# A nanobody against YjaB, edit by edit

The starting design is a nanobody that lays its CDR3 loop across YjaB, a peptidyl-lysine N-acetyltransferase from Escherichia coli. CDR2 rests against a target helix, and the framework meets a target loop.

Target: MVISIRRSRHEEGEELVAIWCRSVDATHDFLSAEYRTELEDLVRSFLPEAPLWVAVNERDQPVGFMLLSGQHMDALFIDPDVRGCGVGRVLVEHALSMAPELTTNVNEQNEQAVGFYKKVGFKVTGRSEVDDLGKPYPLLNLAYVGA

Starting nanobody: QWQLVESGGGLVQAGGSLRLSCTASGFDFRSYATGWYRQTAGNEREWVAFINPGGRTKYADSVKGRFTISRDNAKNTVYLQMNSLKPEDTAVYYCATTRILSPDSRLYWGQGTPVTVSS

The two are predicted to dock like this:
Amino acid sequence: MVISIRRSRHEEGEELVAIWCRSVDATHDFLSAEYRTELEDLVRSFLPEAPLWVAVNERDQPVGFMLLSGQHMDALFIDPDVRGCGVGRVLVEHALSMAPELTTNVNEQNEQAVGFYKKVGFKVTGRSEVDDLGKPYPLLNLAYVGA
Amino acid sequence: QWQLVESGGGLVQAGGSLRLSCTASGFDFRSYATGWYRQTAGNEREWVAFINPGGRTKYADSVKGRFTISRDNAKNTVYLQMNSLKPEDTAVYYCATTRILSPDSRLYWGQGTPVTVSS
Repeated sequence: MVISIRRSRHEEGEELVAIWCRSVDATHDFLSAEYRTELEDLVRSFLPEAPLWVAVNERDQPVGFMLLSGQHMDALFIDPDVRGCGVGRVLVEHALSMAPELTTNVNEQNEQAVGFYKKVGFKVTGRSEVDDLGKPYPLLNLAYVGA
Repeated sequence: QWQLVESGGGLVQAGGSLRLSCTASGFDFRSYATGWYRQTAGNEREWVAFINPGGRTKYADSVKGRFTISRDNAKNTVYLQMNSLKPEDTAVYYCATTRILSPDSRLYWGQGTPVTVSS
């Protein structure tokens, strides 16, 4: 698969929400149904207008995205159907080209993402026992140090 | 440095009104979604209201019709107008810039402003 990176388009909002839903459902099965629904509602109202970087296939179809704010990557989501095809690494490399001191966060229980971040060059720099909404889902703080 | 400062809390009688303010420094609200949350002692923070960069708003069912979120771009400030207040609205109110695109993300929070609604 050949992956290109571009800015999101306004008309792609529903497609990007669908990627979010599929990705979260594949990687965050530890969430309560109520919390998952609350998060989707918030994301659906925000994501179509967010200034995202989007990974696209040869047919210009989104297969993943990330949000970068300064040196911090707020979000990274990959369509699970293309997991293992290097989409995440390409998005992280794009972020690093703009933010060489890259940081991010990940749920500790999202073991696949933790493993991915460590493999591409992040180290754990901190941990919170609860997330920022007070839910019992620990968060890891990550900083890029190089592979 | 990003900072969010809430103000406008206080003591009010049931049925009364308060207007909370959340002023940002170090960033522009127009580029980020902003939410209001509230918390009582011993409980998780509860989402109250949301305004996205385009100005679209959403409200929790418990506050619909009574609370209004708005934004003043010239003052880099988001407001929560709280009308018909009930004792159940008693809480510490926080504004947060929502960068939540996942349960993995962190919010950027203000320090909170306490609101007490007496019966």

Numbering runs sequentially along each chain. In CDR3, Leu101 sits among YjaB's hydrophobic Phe46, Leu47, Leu67 and Ala75, while Arg99 and Arg106 form salt bridges with YjaB's Asp74 and Asp132, respectively. All structures and binding effects here are computed, not measured, and may be mistaken.

## 1. Gly54 to Tyr

If I change Gly54 to Tyr in CDR2, does predicted binding go down?

Result: No, it holds about steady. The glycine backbone hydrogen-bonds to YjaB's Glu49. The tyrosine mutant cannot be placed reliably, so its contacts are unknown. Gly54 stays.

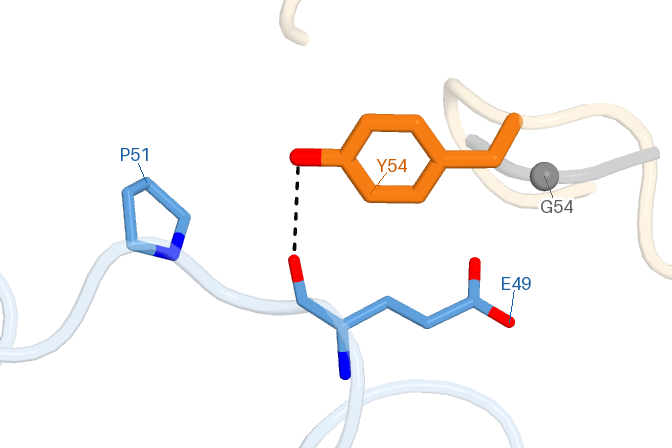
Gly54 to Tyr near target Glu49 and Pro51, with the old residue gray, the new orange and the target's residues blue. Only one of the repeated predictions is pictured each time, with dashes for its possible hydrogen bonds; a bond that most other predictions lack is treated as absent in the text.

## 2. Asp104 to Phe

Asp104 to Phe, in CDR3, would impair predicted recognition. True?

Result: True. Aspartate hydrogen-bonds to YjaB's His28 and the backbone of its Asn107. Phenylalanine's side chain cannot make such bonds, a likely cause, though the mutant's pose is uncertain.

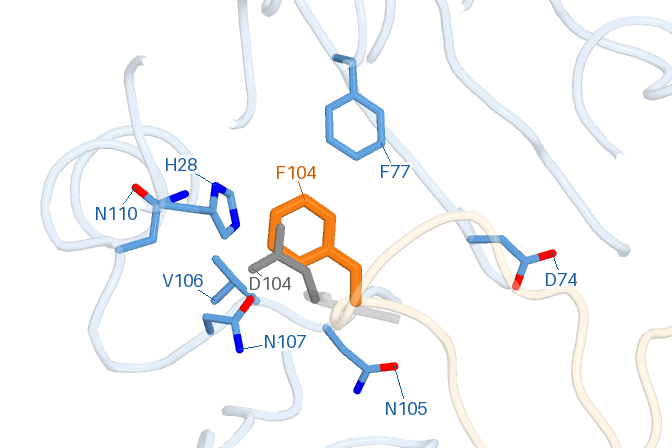
Asp104 to Phe beside target His28, Val106 and Asn107.

## 3. Arg99 to Trp

True or false: Arg99 to Trp, in CDR3, changes predicted binding very little?

Result: False; it improves greatly. The salt bridge to YjaB's Asp74 gives way to packing against its Phe46, Ala50, Pro51 and Leu67. Covering this hydrophobic patch with a broad ring apparently outweighs the charge pair. This mutant becomes the running best.

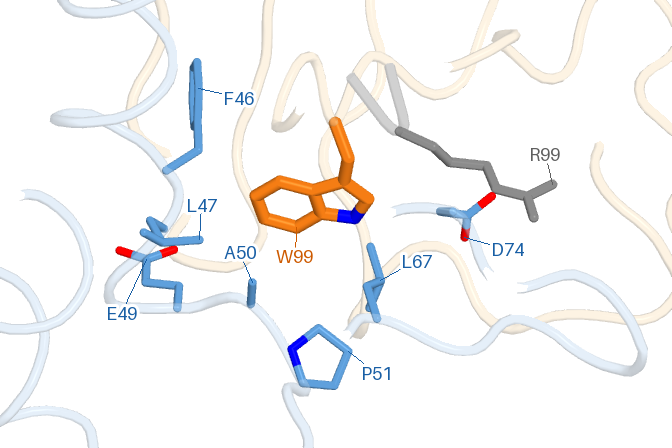
Arg99 to Trp among target Phe46, Pro51, Leu67 and Asp74.

## 4. Ser31 to Trp

Is Ser31 to Trp, in CDR1, deleterious to predicted binding?

Result: Yes, severely. Serine only grazes YjaB's Pro51. Tryptophan may be too bulky here, but there is no dependable pose to confirm it.

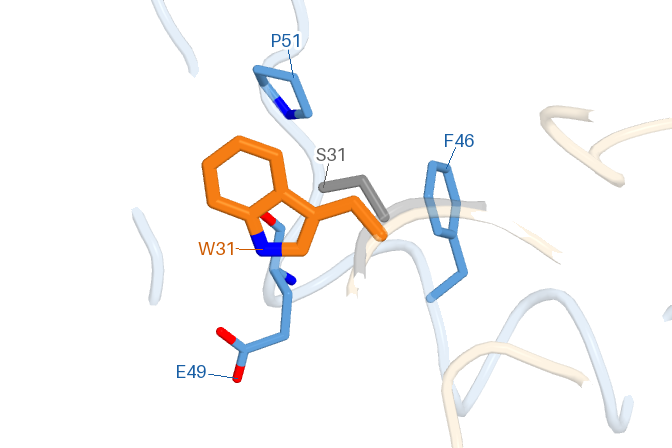
Ser31 to Trp near target Phe46, Glu49 and Pro51, with the old binder laid onto the new pose.

## 5. Asp104 to Met

So if I change Asp104 to Met, does predicted binding go down?

Result: Yes, it drops sharply. In the running best, aspartate hydrogen-bonds to target His28, Asn110 and the Asn107 backbone. The mutant's placement is unresolved, but nonpolar methionine presumably leaves these partners unsatisfied.

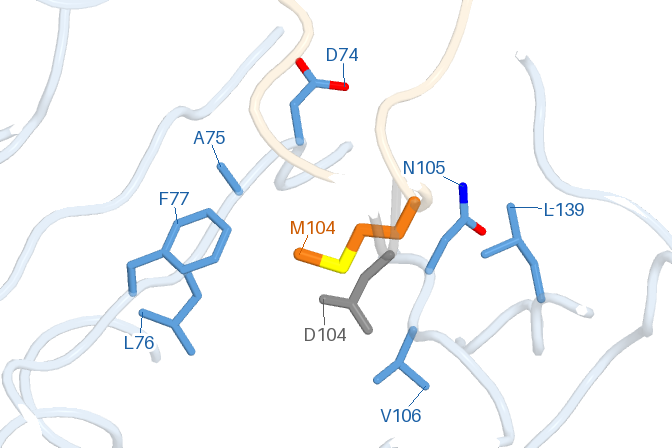
Asp104 to Met near target Phe77, Asn105 and Val106.

## 6. Ser31 to Ile and Tyr32 to Arg

Together in CDR1, Ser31 to Ile and Tyr32 to Arg would impair recognition. True?

Result: True, as modelled. Isoleucine, like serine, skims YjaB's Pro51. Arginine keeps tyrosine's hydrogen bond to target Ser69 and adds a salt bridge to Asp74, while framework Tyr37 loses target Leu133. Neither edit can be blamed alone.

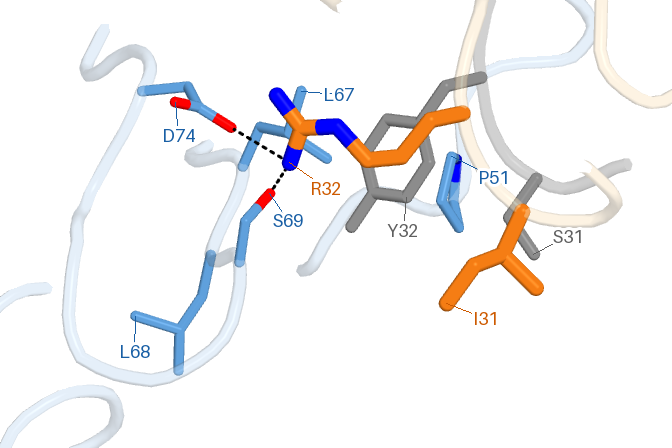
Ser31 to Ile and Tyr32 to Arg near target Pro51, Ser69 and Asp74.

## 7. Ser31 to Thr and Leu107 to Tyr

True or false: Ser31 to Thr with CDR3's Leu107 to Tyr changes predicted binding very little?

Result: Probably false; it seems to deteriorate. Threonine brushes YjaB's Phe46 instead of Pro51. Tyrosine keeps the backbone hydrogen bond to target Asp132 and adds packing there and on Leu133. The pose shifts, and framework Glu44 loses its salt bridge to target Lys135 while nearing like-charged Glu129, a possible cost of either edit.

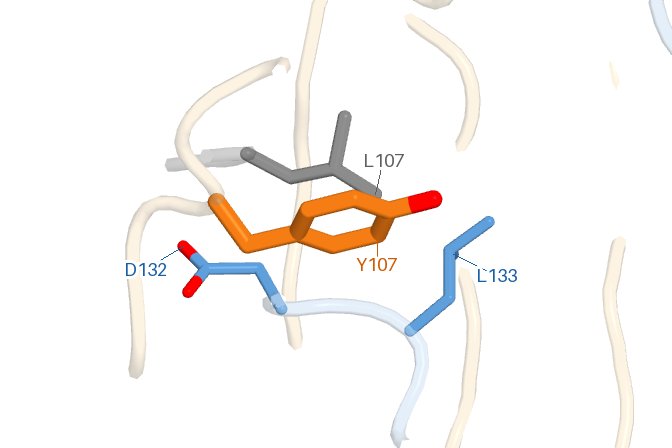
Leu107 to Tyr beside target Asp132 and Leu133.

## 8. Asn52 to Asp

Is Asn52 to Asp, in CDR2, deleterious to predicted binding?

Result: Yes. Asparagine lightly touches YjaB's Ser45, Phe46 and Glu49, whereas aspartate holds no lasting contact. Repulsion from that glutamate is a plausible reason.

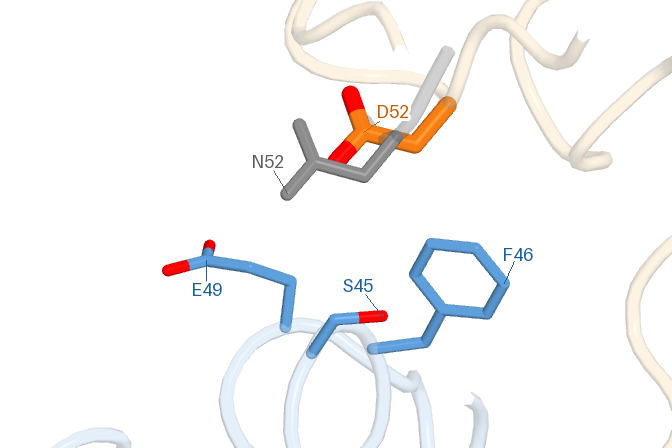
Asn52 to Asp near target Ser45, Phe46 and Glu49.

## 9. Leu101 to Ile

If I change Leu101 to Ile, does predicted binding go down?

Result: Yes, it drops. Isoleucine retains the backbone hydrogen bond to YjaB's Trp20 and the packing against Leu47, Leu67 and Ala75, even adding Val43 and Phe46. The contacts do not explain the loss.

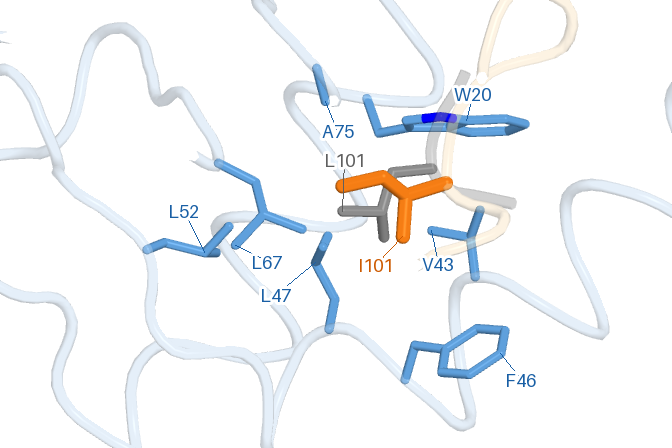
Leu101 to Ile among target Trp20, Phe46, Leu47 and Leu67.

## 10. Phe50 to Met

Phe50 to Met, in CDR2, would impair predicted recognition. True?

Result: Probably true. The ring lies against YjaB's Leu42 and Phe46, while methionine reaches only Phe46. The slimmer side chain may cover this helix less well.

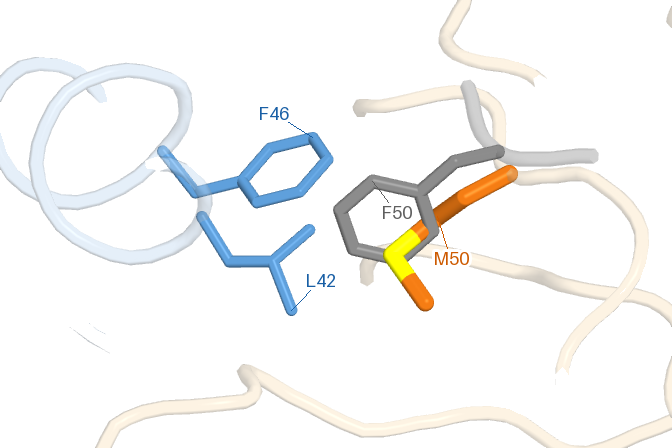
Phe50 to Met beside target Leu42 and Phe46.

## 11. Asp104 to Gln

True or false: compared with the running best, Asp104 to Gln changes predicted binding very little?

Result: False; it deteriorates. Glutamine keeps the hydrogen bond to YjaB's His28 but loses those to Asn110 and the Asn107 backbone. With phenylalanine and methionine also faring worse, the site appears to need aspartate's short reach, its charge, or both.

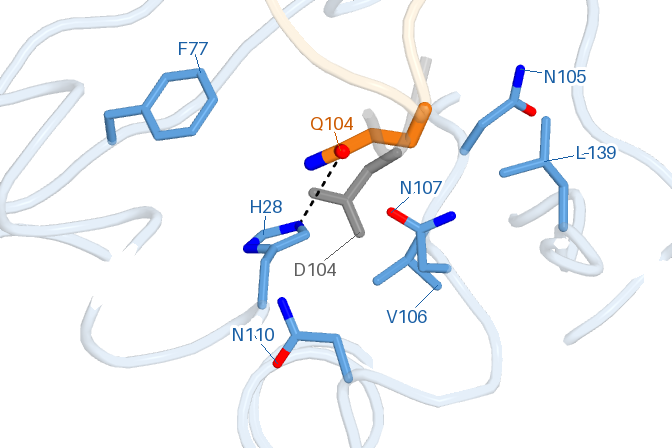
Asp104 to Gln among target His28, Asn107 and Asn110.

## 12. Asn52 to Leu

Is Asn52 to Leu deleterious to predicted binding?

Result: No; it is advantageous. Leucine turns glancing contacts into packing against YjaB's Phe46 and Glu49, probably filling the space better without aspartate's charge. The binder's Trp47 and Lys58 also gain packing along the target helix. Leu52 joins Trp99 in the running best.

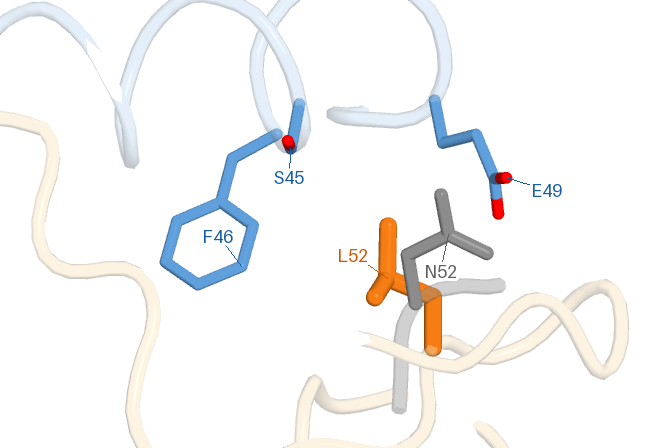
Asn52 to Leu near target Ser45, Phe46 and Glu49.

## 13. Trp99 to Pro

So if I change Trp99 to Pro, does predicted binding go down?

Result: Yes, steeply. Proline touches YjaB's Phe46, Leu67 and Asp74 but gives up Glu49, Ala50 and Pro51. The pose shifts, and framework contacts with target Leu133 and Lys135 are lost. The large ring's reach seems to matter.

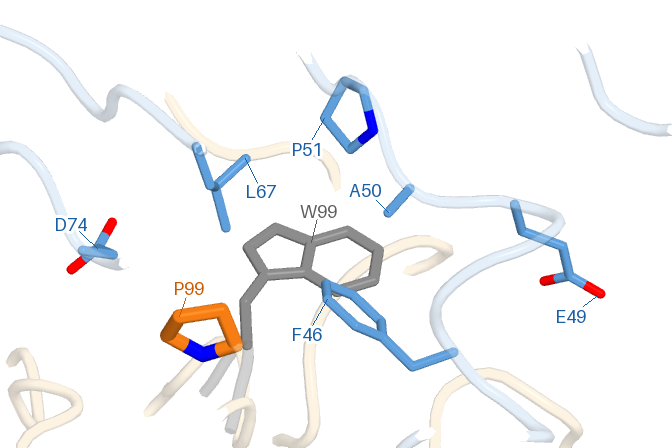
Trp99 to Pro among target Phe46, Ala50, Pro51 and Leu67.

## 14. Ser102 to Ala

Ser102 to Ala, in CDR3, would impair recognition. True?

Result: Not true; predicted recognition stays about steady. Both residues rest against YjaB's Phe77, suggesting that the hydroxyl adds little. The running best keeps serine.

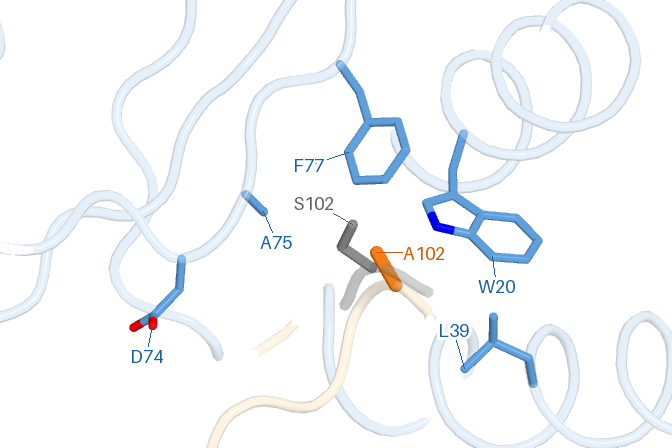
Ser102 to Ala near target Trp20 and Phe77.

## 15. Lys58 to Arg

True or false: Lys58 to Arg, in CDR2, changes predicted binding very little?

Result: True. Both form a salt bridge with YjaB's Asp41 and a hydrogen bond with its Ser45, so either positive side chain seems to serve. Lysine stays.

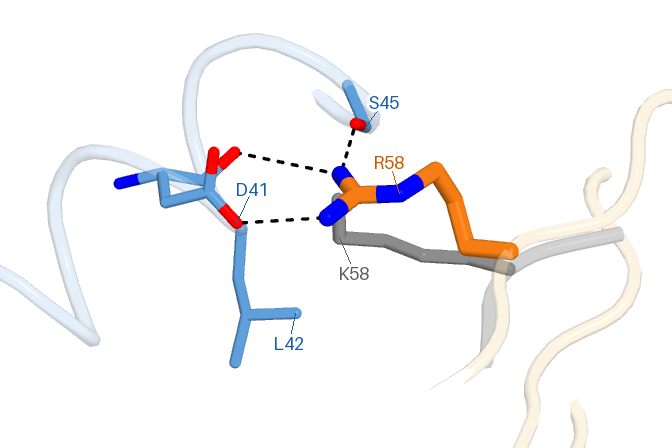
Lys58 to Arg beside target Asp41, Leu42 and Ser45.

## 16. Leu101 to Val

Is Leu101 to Val deleterious to predicted binding?

Result: Yes, strongly. Shorter valine keeps the backbone bond to YjaB's Trp20 but loses its Phe46, and framework Arg45 lets go of target Leu133. Valine and isoleucine both branch next to the backbone, a shape that may fit this pocket poorly.

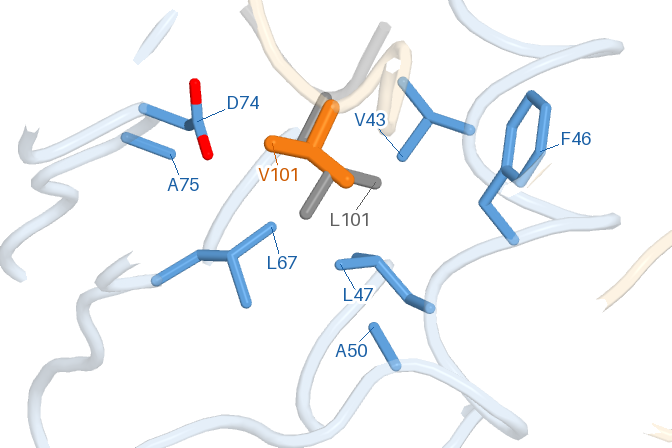
Leu101 to Val among target Phe46, Leu47, Leu67 and Ala75.

## 17. Leu52 to Thr and Ile100 to Pro

If I introduce Leu52 to Thr and CDR3's Ile100 to Pro, does predicted binding go down?

Result: No, it goes up. Threonine preserves packing against YjaB's Phe46 and Glu49 and adds a hydrogen bond to that glutamate. Proline keeps target Phe46, gains Leu42 and may stiffen CDR3. Their contributions cannot be separated, and both are carried forward.

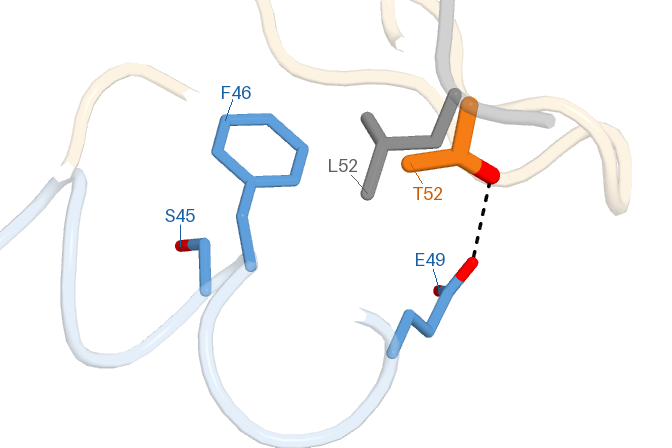
Leu52 to Thr near target Ser45, Phe46 and Glu49.

## What YjaB wants from a binder

The overall best carries Asn52 to Thr, Arg99 to Trp and Ile100 to Pro. Its interface is confidently modelled, and its predicted binding is far better than the starting design's.

Final nanobody: QWQLVESGGGLVQAGGSLRLSCTASGFDFRSYATGWYRQTAGNEREWVAFITPGGRTKYADSVKGRFTISRDNAKNTVYLQMNSLKPEDTAVYYCATTWPLSPDSRLYWGQGTPVTVSS

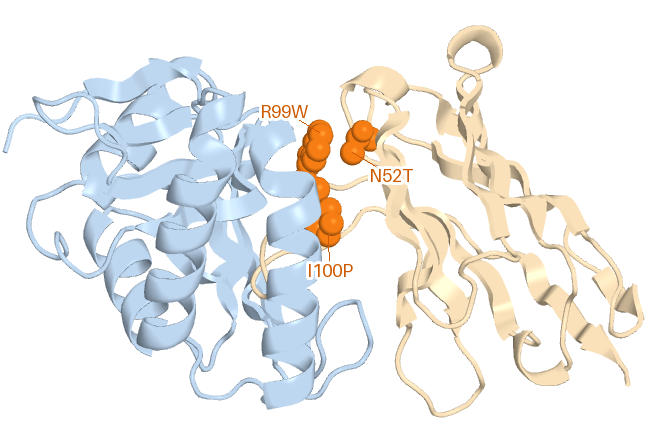
The final complex, with YjaB pale blue, the nanobody pale orange and side chains that differ from the start as orange spheres.

The predictions favor well-shaped hydrophobic cover around YjaB's Phe46 and Leu67: a large aromatic at binder position 99, leucine at 101 and probably phenylalanine at 50. At 52 they favor an uncharged residue that packs, either leucine or, better, threonine paired with Pro100.

Polar contacts surround this core. The binder's Asp104 is preferred to every replacement tried, lysine or arginine serves at 58, and small serine or alanine at 102. Arg106 and the framework hold the target loop around Asp132 and Leu133, though no edit tests them directly.

The predictions disfavor isoleucine or valine at 101, proline at 99, a negative charge at 52, tryptophan at 31, and longer, uncharged side chains at 104.